Mutations in a nanobody directed at an AhpC/TSA family antioxidant protein

The target was an antioxidant protein of the AhpC/TSA family from Bacteroidota: MKPIKKNLMWLMAVLMMMTMQQTAAAQTADNADPDAKYATELLKVGTAVPAFSLKTPDGKTVKLSDFKGKYLILDFWASWCPDCRKDAPNLVRMYDKFHKRGFEFLGVSFDTDKEAWKKAIKQYGIAYRQVSELKKFHDTDISKAYGVKWIPSMYLIDKDGKVVLGTVVSDKLEALLTELAEGK

The starting nanobody (VHH), numbered sequentially along its chain, was: QLQLQESGPGLVKPSETLSLTCTVSGGSVSAVLVIWGWIRQPPGKGLEWIGHIFNGRFTRYNPSLENRVTISVDTSKNQFSLKLSSVTAADTAVYYCARGRISPSKGARLDVRGQGTLVTVSS

A model of the two together, with the target as the first chain:
């Protein structure tokens, strides 16, 4: 088992390196972590997520129950959100990488203008399904139910409808998806 | 300051199950993007990764051991555990529990370990 010996060498190297760098790296990560400021109201890991029933741009209904038995990534965004626009290529790349490996993606938009929403979907090449209440961000039921106070915000929801991760940092989501896909 | 302490029997009979517990203090076994793992060092040999668990449920095991290994978390006691079934003398080793992080750059890596506990498999 040649990969096992390589994994052991990596694990040993990490253990030794961390005794020397552990405090500085941890402090730097904590100070720079946007979740500490912007994800404070997101649902805790292990929480059963609230149900939703929302419309696609062409009027089709998507419900939480449609994803039972599958991992679900919820991507809370809006076309008017500069940070969301900067992050969209990363979410699209993650979708391309993971959607055939058992991970469903659903964009939940806080756009109030349907045409701006549809234009942004096309502009950023967002291939996963999209839903919206077409209401102002803080007037939506789903933002209140999911504790979304900042966008972009993302959830990974497990096959039983429970939170695995809530974050405003898409790189954390990718790290988790990579681990889950490799661990099977 | 995070501390990890292994506990469990130091002597296990062949064919039985090796069972160890790691008590976590100064941190939470429920911490996000953190893995909790076990490694071992047989006498005169290098370290061998056994496996890890994160989020209390997602496990990854060394393929050479996976048919015999179970790692689990007890959040109420802030502990995680190792069970290794059907042990032989080859399973005699110093066993370490460890914490690591899941990194956006390149996967999971262990970064803190306990002092270790010797487990001898002998009749």
């Amino acid at each position: 088992m040649k990969p096992i010996k390589k994994n052991l060498m990596w694990l040993m190297a990490v253990l030794m390196m961390m005794t020397m760098q552990q405090t500085a790296a941890a402090q730097t990560a904590d100070n720079a972590d946007p979740d500490a400021k912007y994800a404070t109201e997101l649902l805790k890991v292990g929480t059963a997520v609230p149900a939703f029933s929302l419309k696609t741009p062409d009027g089709k209904t998507v419900k939480l129950s449609d994803f039972k038995g599958k991992y679900l990534i919820l991507d809370f965004w809006a076309s008017w959100c500069p940070d969301c626009r900067k992050d969209a290529p990363n979410l699209v790349r993650m979708y391309d990488k993971f959607h055939k490996r058992g991970f469903e993606f659903l964009g939940v938009s806080f756009d109030t203008d349907k045409e701006a929403w549809k234009k942004a979907i096309k502009q950023y090449g967002i291939a996963y399904r999209q839903v919206s209440e077409l209401k102002k961000f803080h007037d939506t039921d789903i933002s209140k139910a999911y504790g979304v106070k900042w966008i972009p915000s993302m959830y990974l929801i497990d096959k039983d409808g429970k939170v695995v991760l809530g974050t405003v940092v898409s790189d954390k989501l990718e790290a988790l998806l990579t681990e889950l896909a490799e661990g099977k | 300051q995070l501390q990890l302490q292994e506990s469990g029997p130091g002597l296990v009979k062949p064919s039985e199950t090796l069972s160890l517990t790691c008590t976590v203090s100064g941190g939470s076994v429920s911490a996000v993007l953190v893995i909790w793992g076990w490694i071992r060092q047989p006498p005169g040999k290098g370290l061998e990764w056994i496996g890890h668990i994160f989020n209390g449920r997602f496990t990854r095991y060394n393929p050479s051991l996976e048919n015999r290994v179970t790692i689990s978390v007890d959040t109420s006691k802030n502990q995680f555990s190792l069970k290794l079934s059907s042990v032989t003398a080859a399973d005699t080793a110093v066993y370490y529990c460890a914490r690591g992080r899941i990194s956006p750059s390149k996967g999971a890596r262990l970064d803190v370990r306990g002092q270790g506990t010797l487990v001898t498999v002998s009749s």

Every structure and outcome described here was a computed prediction rather than a laboratory measurement.

1. With R109F present, the binder's hold on the target was predicted to stay about the same. Neither arginine nor phenylalanine at this CDR3 position made a lasting target contact, which may explain why trading a charge for an aromatic ring mattered little. The starting design was retained.

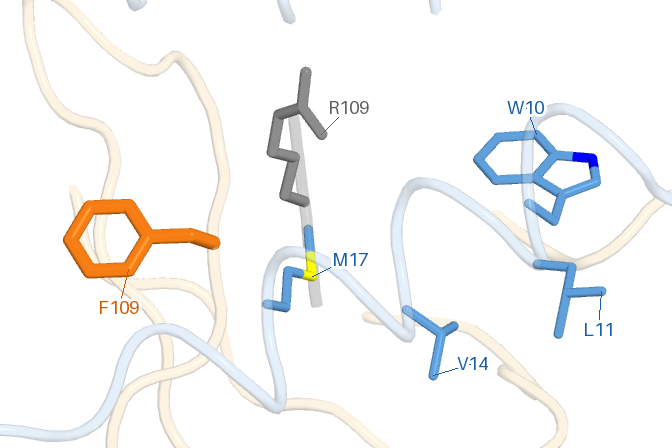
R109F beside target Trp10, Leu11, Val14 and Met17, with the old side chain gray, the new one orange and target residues blue. Each close-up shows one of several predicted models, with close polar atoms joined by dashes; the description keeps to bonds found in a majority of the models.

2. Computationally, the binder carrying L110M bound comparably to the starting design. Leu110 in CDR3 had only grazed target Met18, and the more flexible methionine found no regular partner. There was apparently little to lose, and the mutation was not kept.

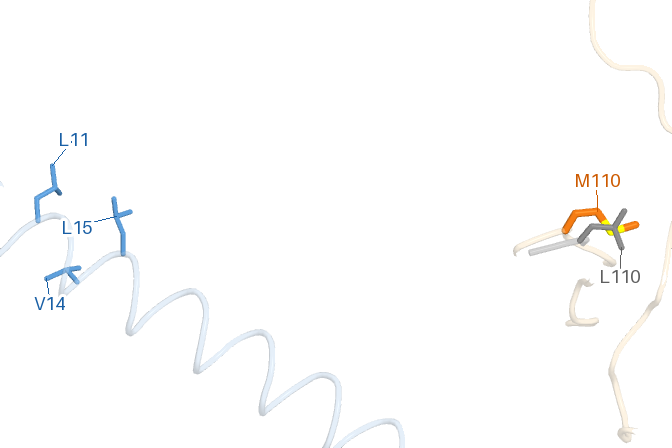
L110M with target Leu11, Val14 and Leu15.

3. For L110W, predicted binding remained essentially unchanged. The large indole ring rested against target Met18, which leucine had scarcely reached. This added nonpolar contact brought no evident advantage, and the starting design remained the best so far.

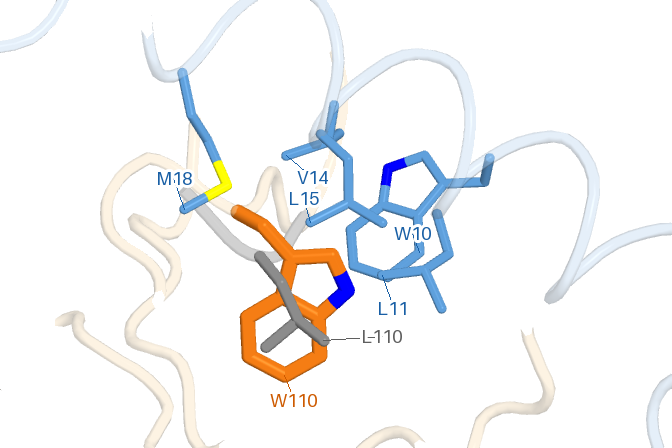
L110W with target Trp10, Leu11, Val14, Leu15 and Met18.

4. With R60I+L110Y, the modelled affinity fell. Arg60 in CDR2 had formed salt bridges with Glu179 and Glu182 on a target helix, which nonpolar isoleucine could not reproduce. The variant could not be placed reliably on the target. Since position 110 had tolerated other large side chains, the lost charge was the likelier cause, although neither mutation was tested alone.

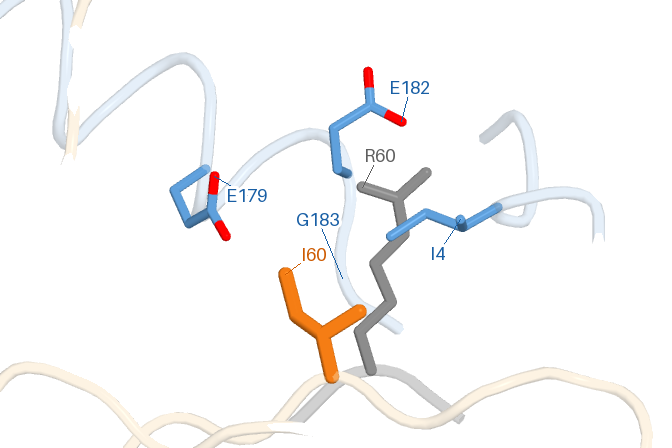
R60I with target Ile4, Glu179, Glu182 and Gly183.

5. I102R+R109Y was expected to weaken the complex. Of these CDR3 residues, Ile102 had lain against target Ala175 and Glu179, while Arg109 had no consistent partner. No dependable binding arrangement emerged. Arginine may have fitted poorly where a compact hydrocarbon side chain had met the helix, even with an acid nearby, but its effect could not be separated from that of the tyrosine.

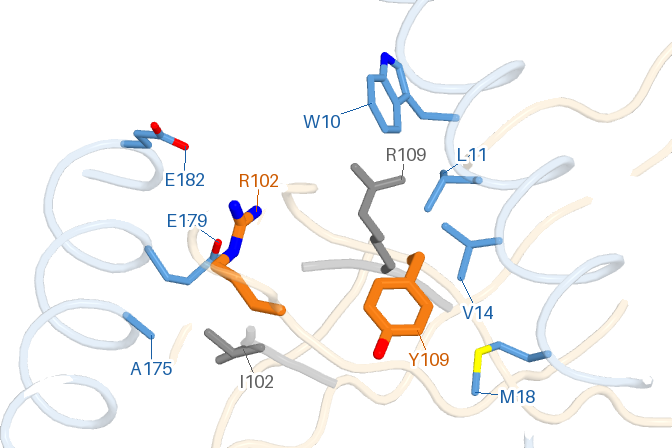
I102R+R109Y laid onto the earlier design's pose, with target Trp10, Leu11, Met18, Ala175, Glu179 and Glu182.

6. The N55Q variant's predicted grip was far tighter than before. Asn55 in CDR2 had hydrogen-bonded to the backbone of Val164, in a target strand. Glutamine, longer by one methylene, preserved that bond and also reached Val45 in a target loop. The binder shifted, bringing its Ile102 against target Leu176 and its Pro104 against target Lys172. The extra length plausibly let CDR3 settle on the helix while CDR2 stayed bonded to the strand. This variant became the best design so far, and N55Q was carried forward.

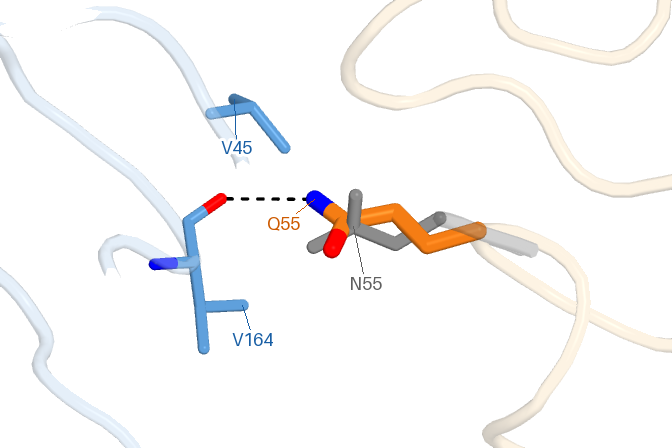
N55Q with target Val45 and Val164.

7. With L33V+R60K present, the binder's hold was predicted to loosen greatly. Leu33 in CDR1 had nestled against target Leu165, Lys172 and Leu176, whereas the shorter valine merely brushed Lys172. Binder Arg60 had by now a salt bridge to target Glu179 and lay against Glu182 and Gly183. Lysine paired with both glutamates and bonded to the Glu179 backbone, in a different overall orientation. These polar gains apparently could not offset the lost packing, though either mutation might have contributed.

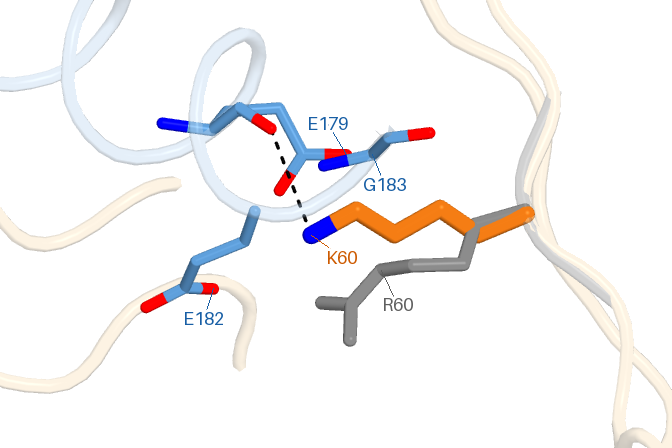
R60K with target Glu179, Glu182 and Gly183, the old binder laid onto the new pose.

8. Computationally, the binder carrying H52K bound less favorably than the best design so far. His52 in CDR2 had hydrogen-bonded to target Glu179. Lysine formed salt bridges with Glu179 and Glu182, and binder Arg60 also paired with Glu182, but binder Pro104 left target Lys172. Extra charge pairs need not help, since charged groups shed water at a cost, and here they may also have drawn the binder away from a better fit.

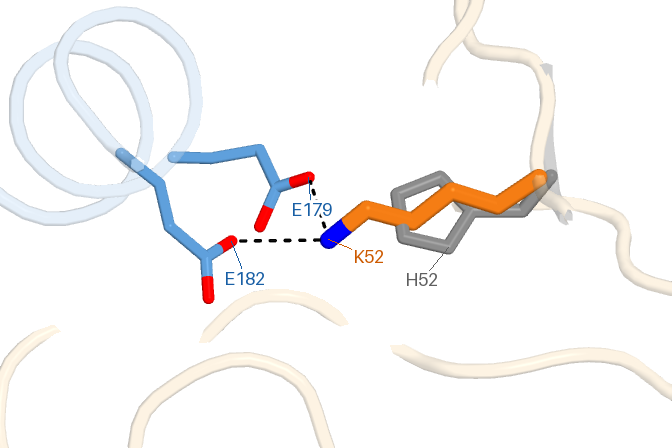
H52K with target Glu179 and Glu182, the old binder laid onto the new pose.

9. For R60K alone, predicted binding deteriorated. Lysine kept the salt bridge to target Glu179 and bonded to its backbone, but lost arginine's packing against Glu182 and Gly183. Binder Pro104 again parted from target Lys172. The broad, flat guanidinium group thus seemed to supply shape as well as charge. The loss was smaller than in variant 7, suggesting that L33V had done additional harm there.

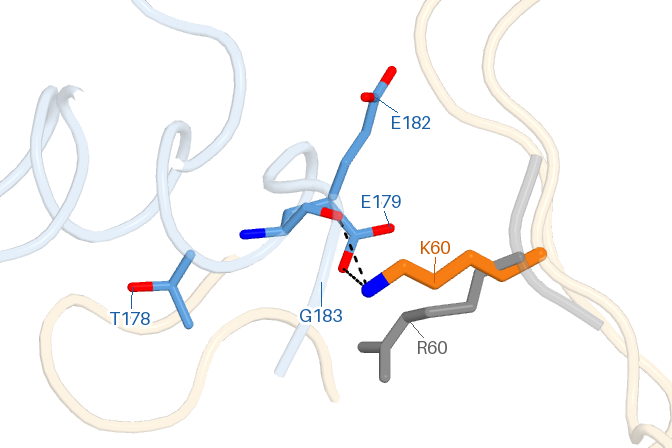
R60K with target Thr178, Glu179, Glu182 and Gly183.

10. With I102E, the computed affinity fell sharply, and the binder had no well-defined position on the target. Ile102 had covered target Ala175, Leu176 and Glu179. In the same place, glutamate would have pressed a charge onto nonpolar surface beside another acid, a probable reason for the loss.

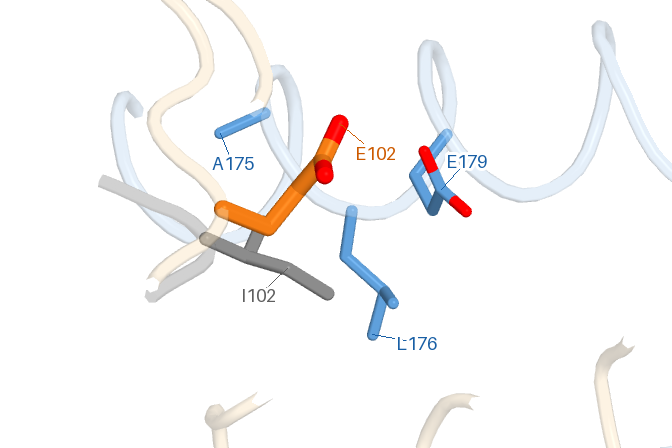
I102E laid onto the earlier design's pose, with target Ala175, Leu176 and Glu179.

11. A108R was expected to weaken the complex. Ala108 in CDR3 had lightly touched target Glu179, yet arginine formed no persistent contact with that acid or any other target residue. The binder shifted, and its Arg60 gained a salt bridge to target Glu182. These contacts did not explain the decline.

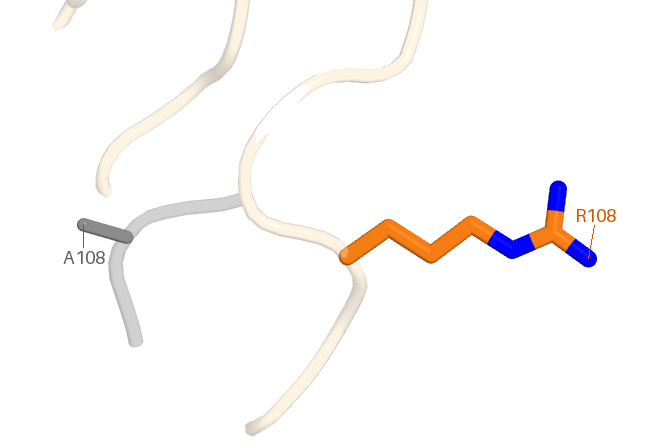
A108R, the old binder laid onto the new pose, with no target residue close enough to be drawn.

12. The R60P variant's predicted grip was far looser than that of the best design so far, and its placement was uncertain. Proline could replace neither arginine's salt bridge to target Glu179 nor its reach to Glu182 and Gly183. Its ring, which restricts the backbone and removes an amide hydrogen, may also have distorted CDR2.

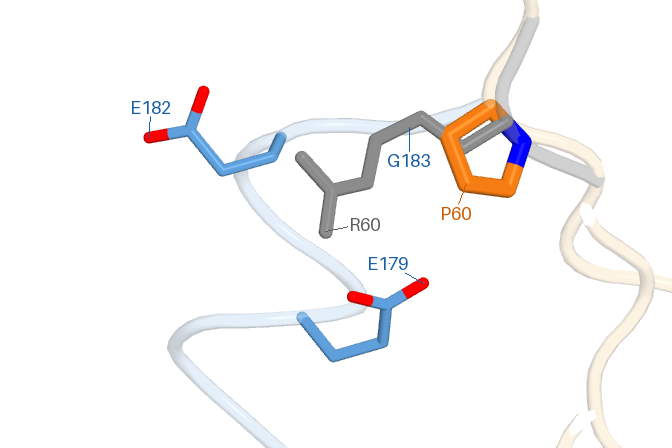
R60P laid onto the earlier design's pose, with target Glu179, Glu182 and Gly183.

13. With F58E+R60N present, the binder's hold was predicted to loosen greatly. Phe58 in CDR2 had sat against target Tyr71, Val164 and Leu180, a hydrophobic patch ill suited to a carboxylate. Asparagine at binder position 60 lacked the charge to pair with target Glu179. No convincing complex was obtained, and the loss could not be apportioned between the mutations.

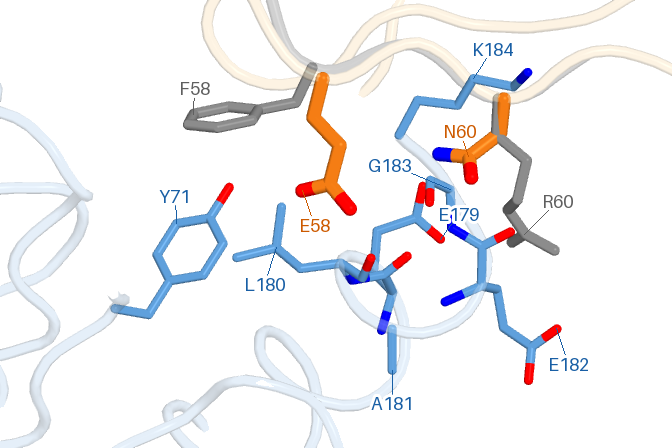
F58E+R60N laid onto the earlier design's pose, with target Tyr71, Glu179, Leu180, Glu182 and Gly183.

14. Computationally, the binder carrying L110F bound comparably to the best design so far. Neither leucine nor phenylalanine engaged the target consistently, in keeping with the earlier tolerance of this CDR3 position for methionine and tryptophan. The design with N55Q alone was retained.

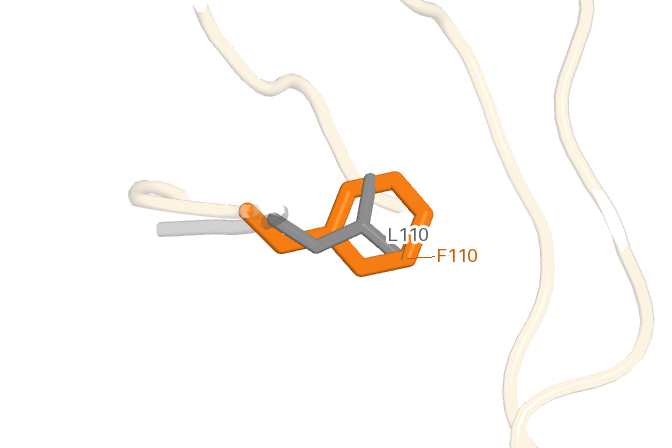
L110F, with no target residue close enough to be drawn.

15. For F54L, predicted binding improved. Phe54 in CDR2 had pressed against target Leu176, whereas the smaller leucine only skimmed Leu176 and Glu179. As the binder shifted, its Pro104 moved along the target helix from Asp171 and Lys172 to Glu174 and Ala175. Because direct contact at position 54 diminished, the benefit may have come from removing bulk and letting the loops reseat. The design with N55Q+F54L became the best so far.

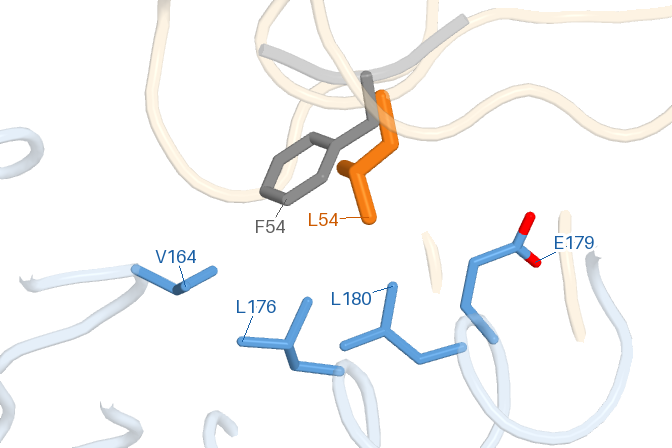
F54L with target Val164, Leu176, Glu179 and Leu180.

16. With F58W, the modelled affinity fell. Tryptophan kept phenylalanine's contacts with target Val164 and Leu180, and added packing and a hydrogen bond with Tyr71. Binder Leu54 reached target Leu180, while binder Pro104 slipped from target Glu174 back to Asp171. The local gains did not account for the result, but the larger ring may have partly undone the preceding adjustment.

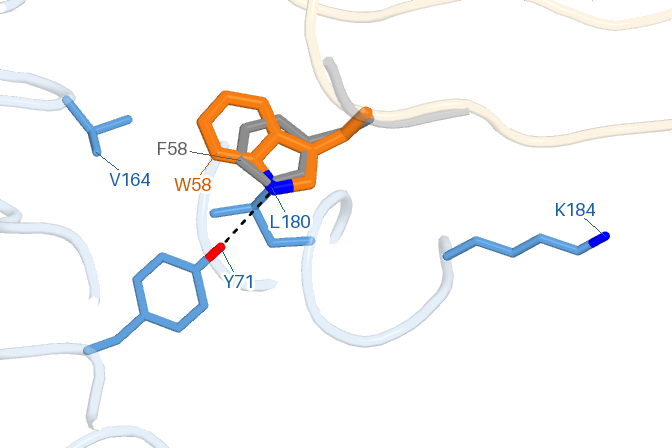
F58W with target Tyr71, Val164, Leu180 and Lys184, the old binder laid onto the new pose.

17. L33D+F58Y was expected to weaken the complex. Aspartate at binder position 33 gave up leucine's contacts with target Leu165, Lys172 and Leu176. Tyrosine at position 58 stayed against target Val164 and Leu180 and hydrogen-bonded to Asp158. Elsewhere, binder Leu54 settled onto target Leu176, and binder Pro104 gained contact with Asp171 and a backbone hydrogen bond to Thr178. The lost nonpolar packing in CDR1 was a plausible cause, although neither mutation was isolated.

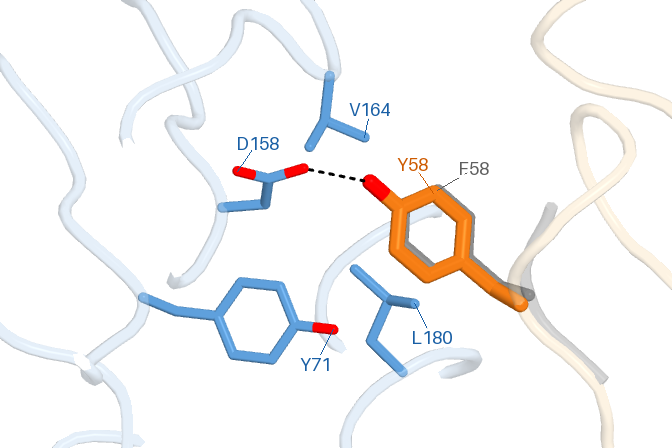
F58Y with target Tyr71, Asp158, Val164 and Leu180, the old binder laid onto the new pose.

18. The I102L+G107P variant's predicted grip was tighter than that of the best design so far. In CDR3, Leu102 covered target Ala175, Leu176 and Glu179, as isoleucine had, and Pro107 leaned on Glu182, where glycine had lacked a stable partner. Binder Pro104 gained a backbone hydrogen bond to target Thr178, while binder Leu33 and His52 lost their packing against Leu165 and Glu179, respectively. Proline may have stiffened the loop, and leucine may have fitted the helix better, but neither could be credited alone. Both mutations were kept.

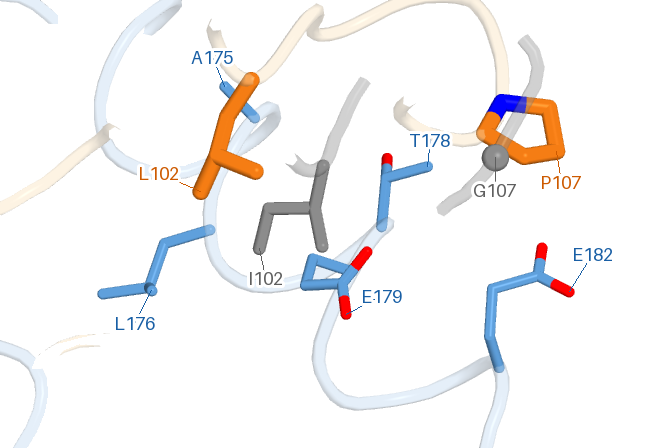
I102L+G107P with target Ala175, Leu176, Thr178, Glu179 and Glu182.

The best design overall carried F54L+N55Q+I102L+G107P. Its interface was modelled with confidence, and it was predicted to bind far better than the starting nanobody.

Its sequence was: QLQLQESGPGLVKPSETLSLTCTVSGGSVSAVLVIWGWIRQPPGKGLEWIGHILQGRFTRYNPSLENRVTISVDTSKNQFSLKLSSVTAADTAVYYCARGRLSPSKPARLDVRGQGTLVTVSS

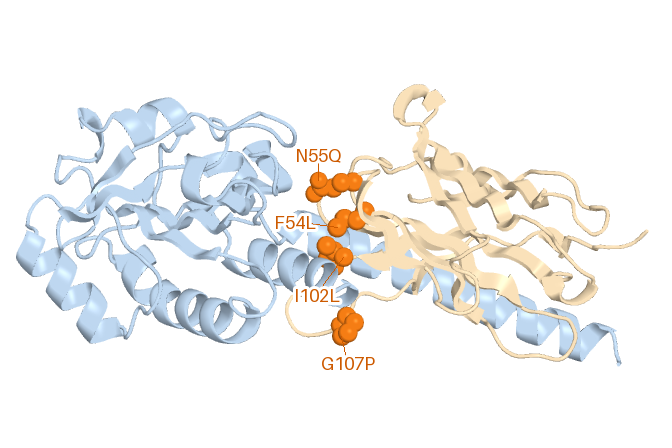
The whole final complex, with the target pale blue, the binder pale orange and the side chains that differ from the start as orange spheres.

Taken together, the predictions favored a binder that spanned the target's strand residues Asp158 and Val164 and the helical surface from Lys172 to Glu182. On the strand side, glutamine was much preferred to asparagine at binder position 55, where it bonded to the Val164 backbone. Binder Arg57, never varied, paired with Asp158. Phenylalanine at position 58 suited the target patch of Tyr71, Val164 and Leu180 better than the larger tryptophan.

Along the helix, the predictions favored aliphatic side chains, with leucine at binder position 33 against target Lys172 and Leu176, and leucine or isoleucine at 102 against Ala175, Leu176 and Glu179. Leucine was preferred to phenylalanine at 54. Target Glu179 was best served by a hydrogen bond from His52 and a salt bridge from Arg60, while binder Pro104 and Pro107 lay against Glu174, Ala175 and Glu182.

The predictions disfavored every variant that replaced Arg60, shortened Leu33 or put a charge at 102, although several of these carried a second mutation. Adding positive charge at 52 or 108 was also unfavorable despite the nearby glutamates, and single mutations at 109 and 110 made little difference. On this surface, side chains of suitable length and shape appeared to matter more than additional contacts or charge pairs.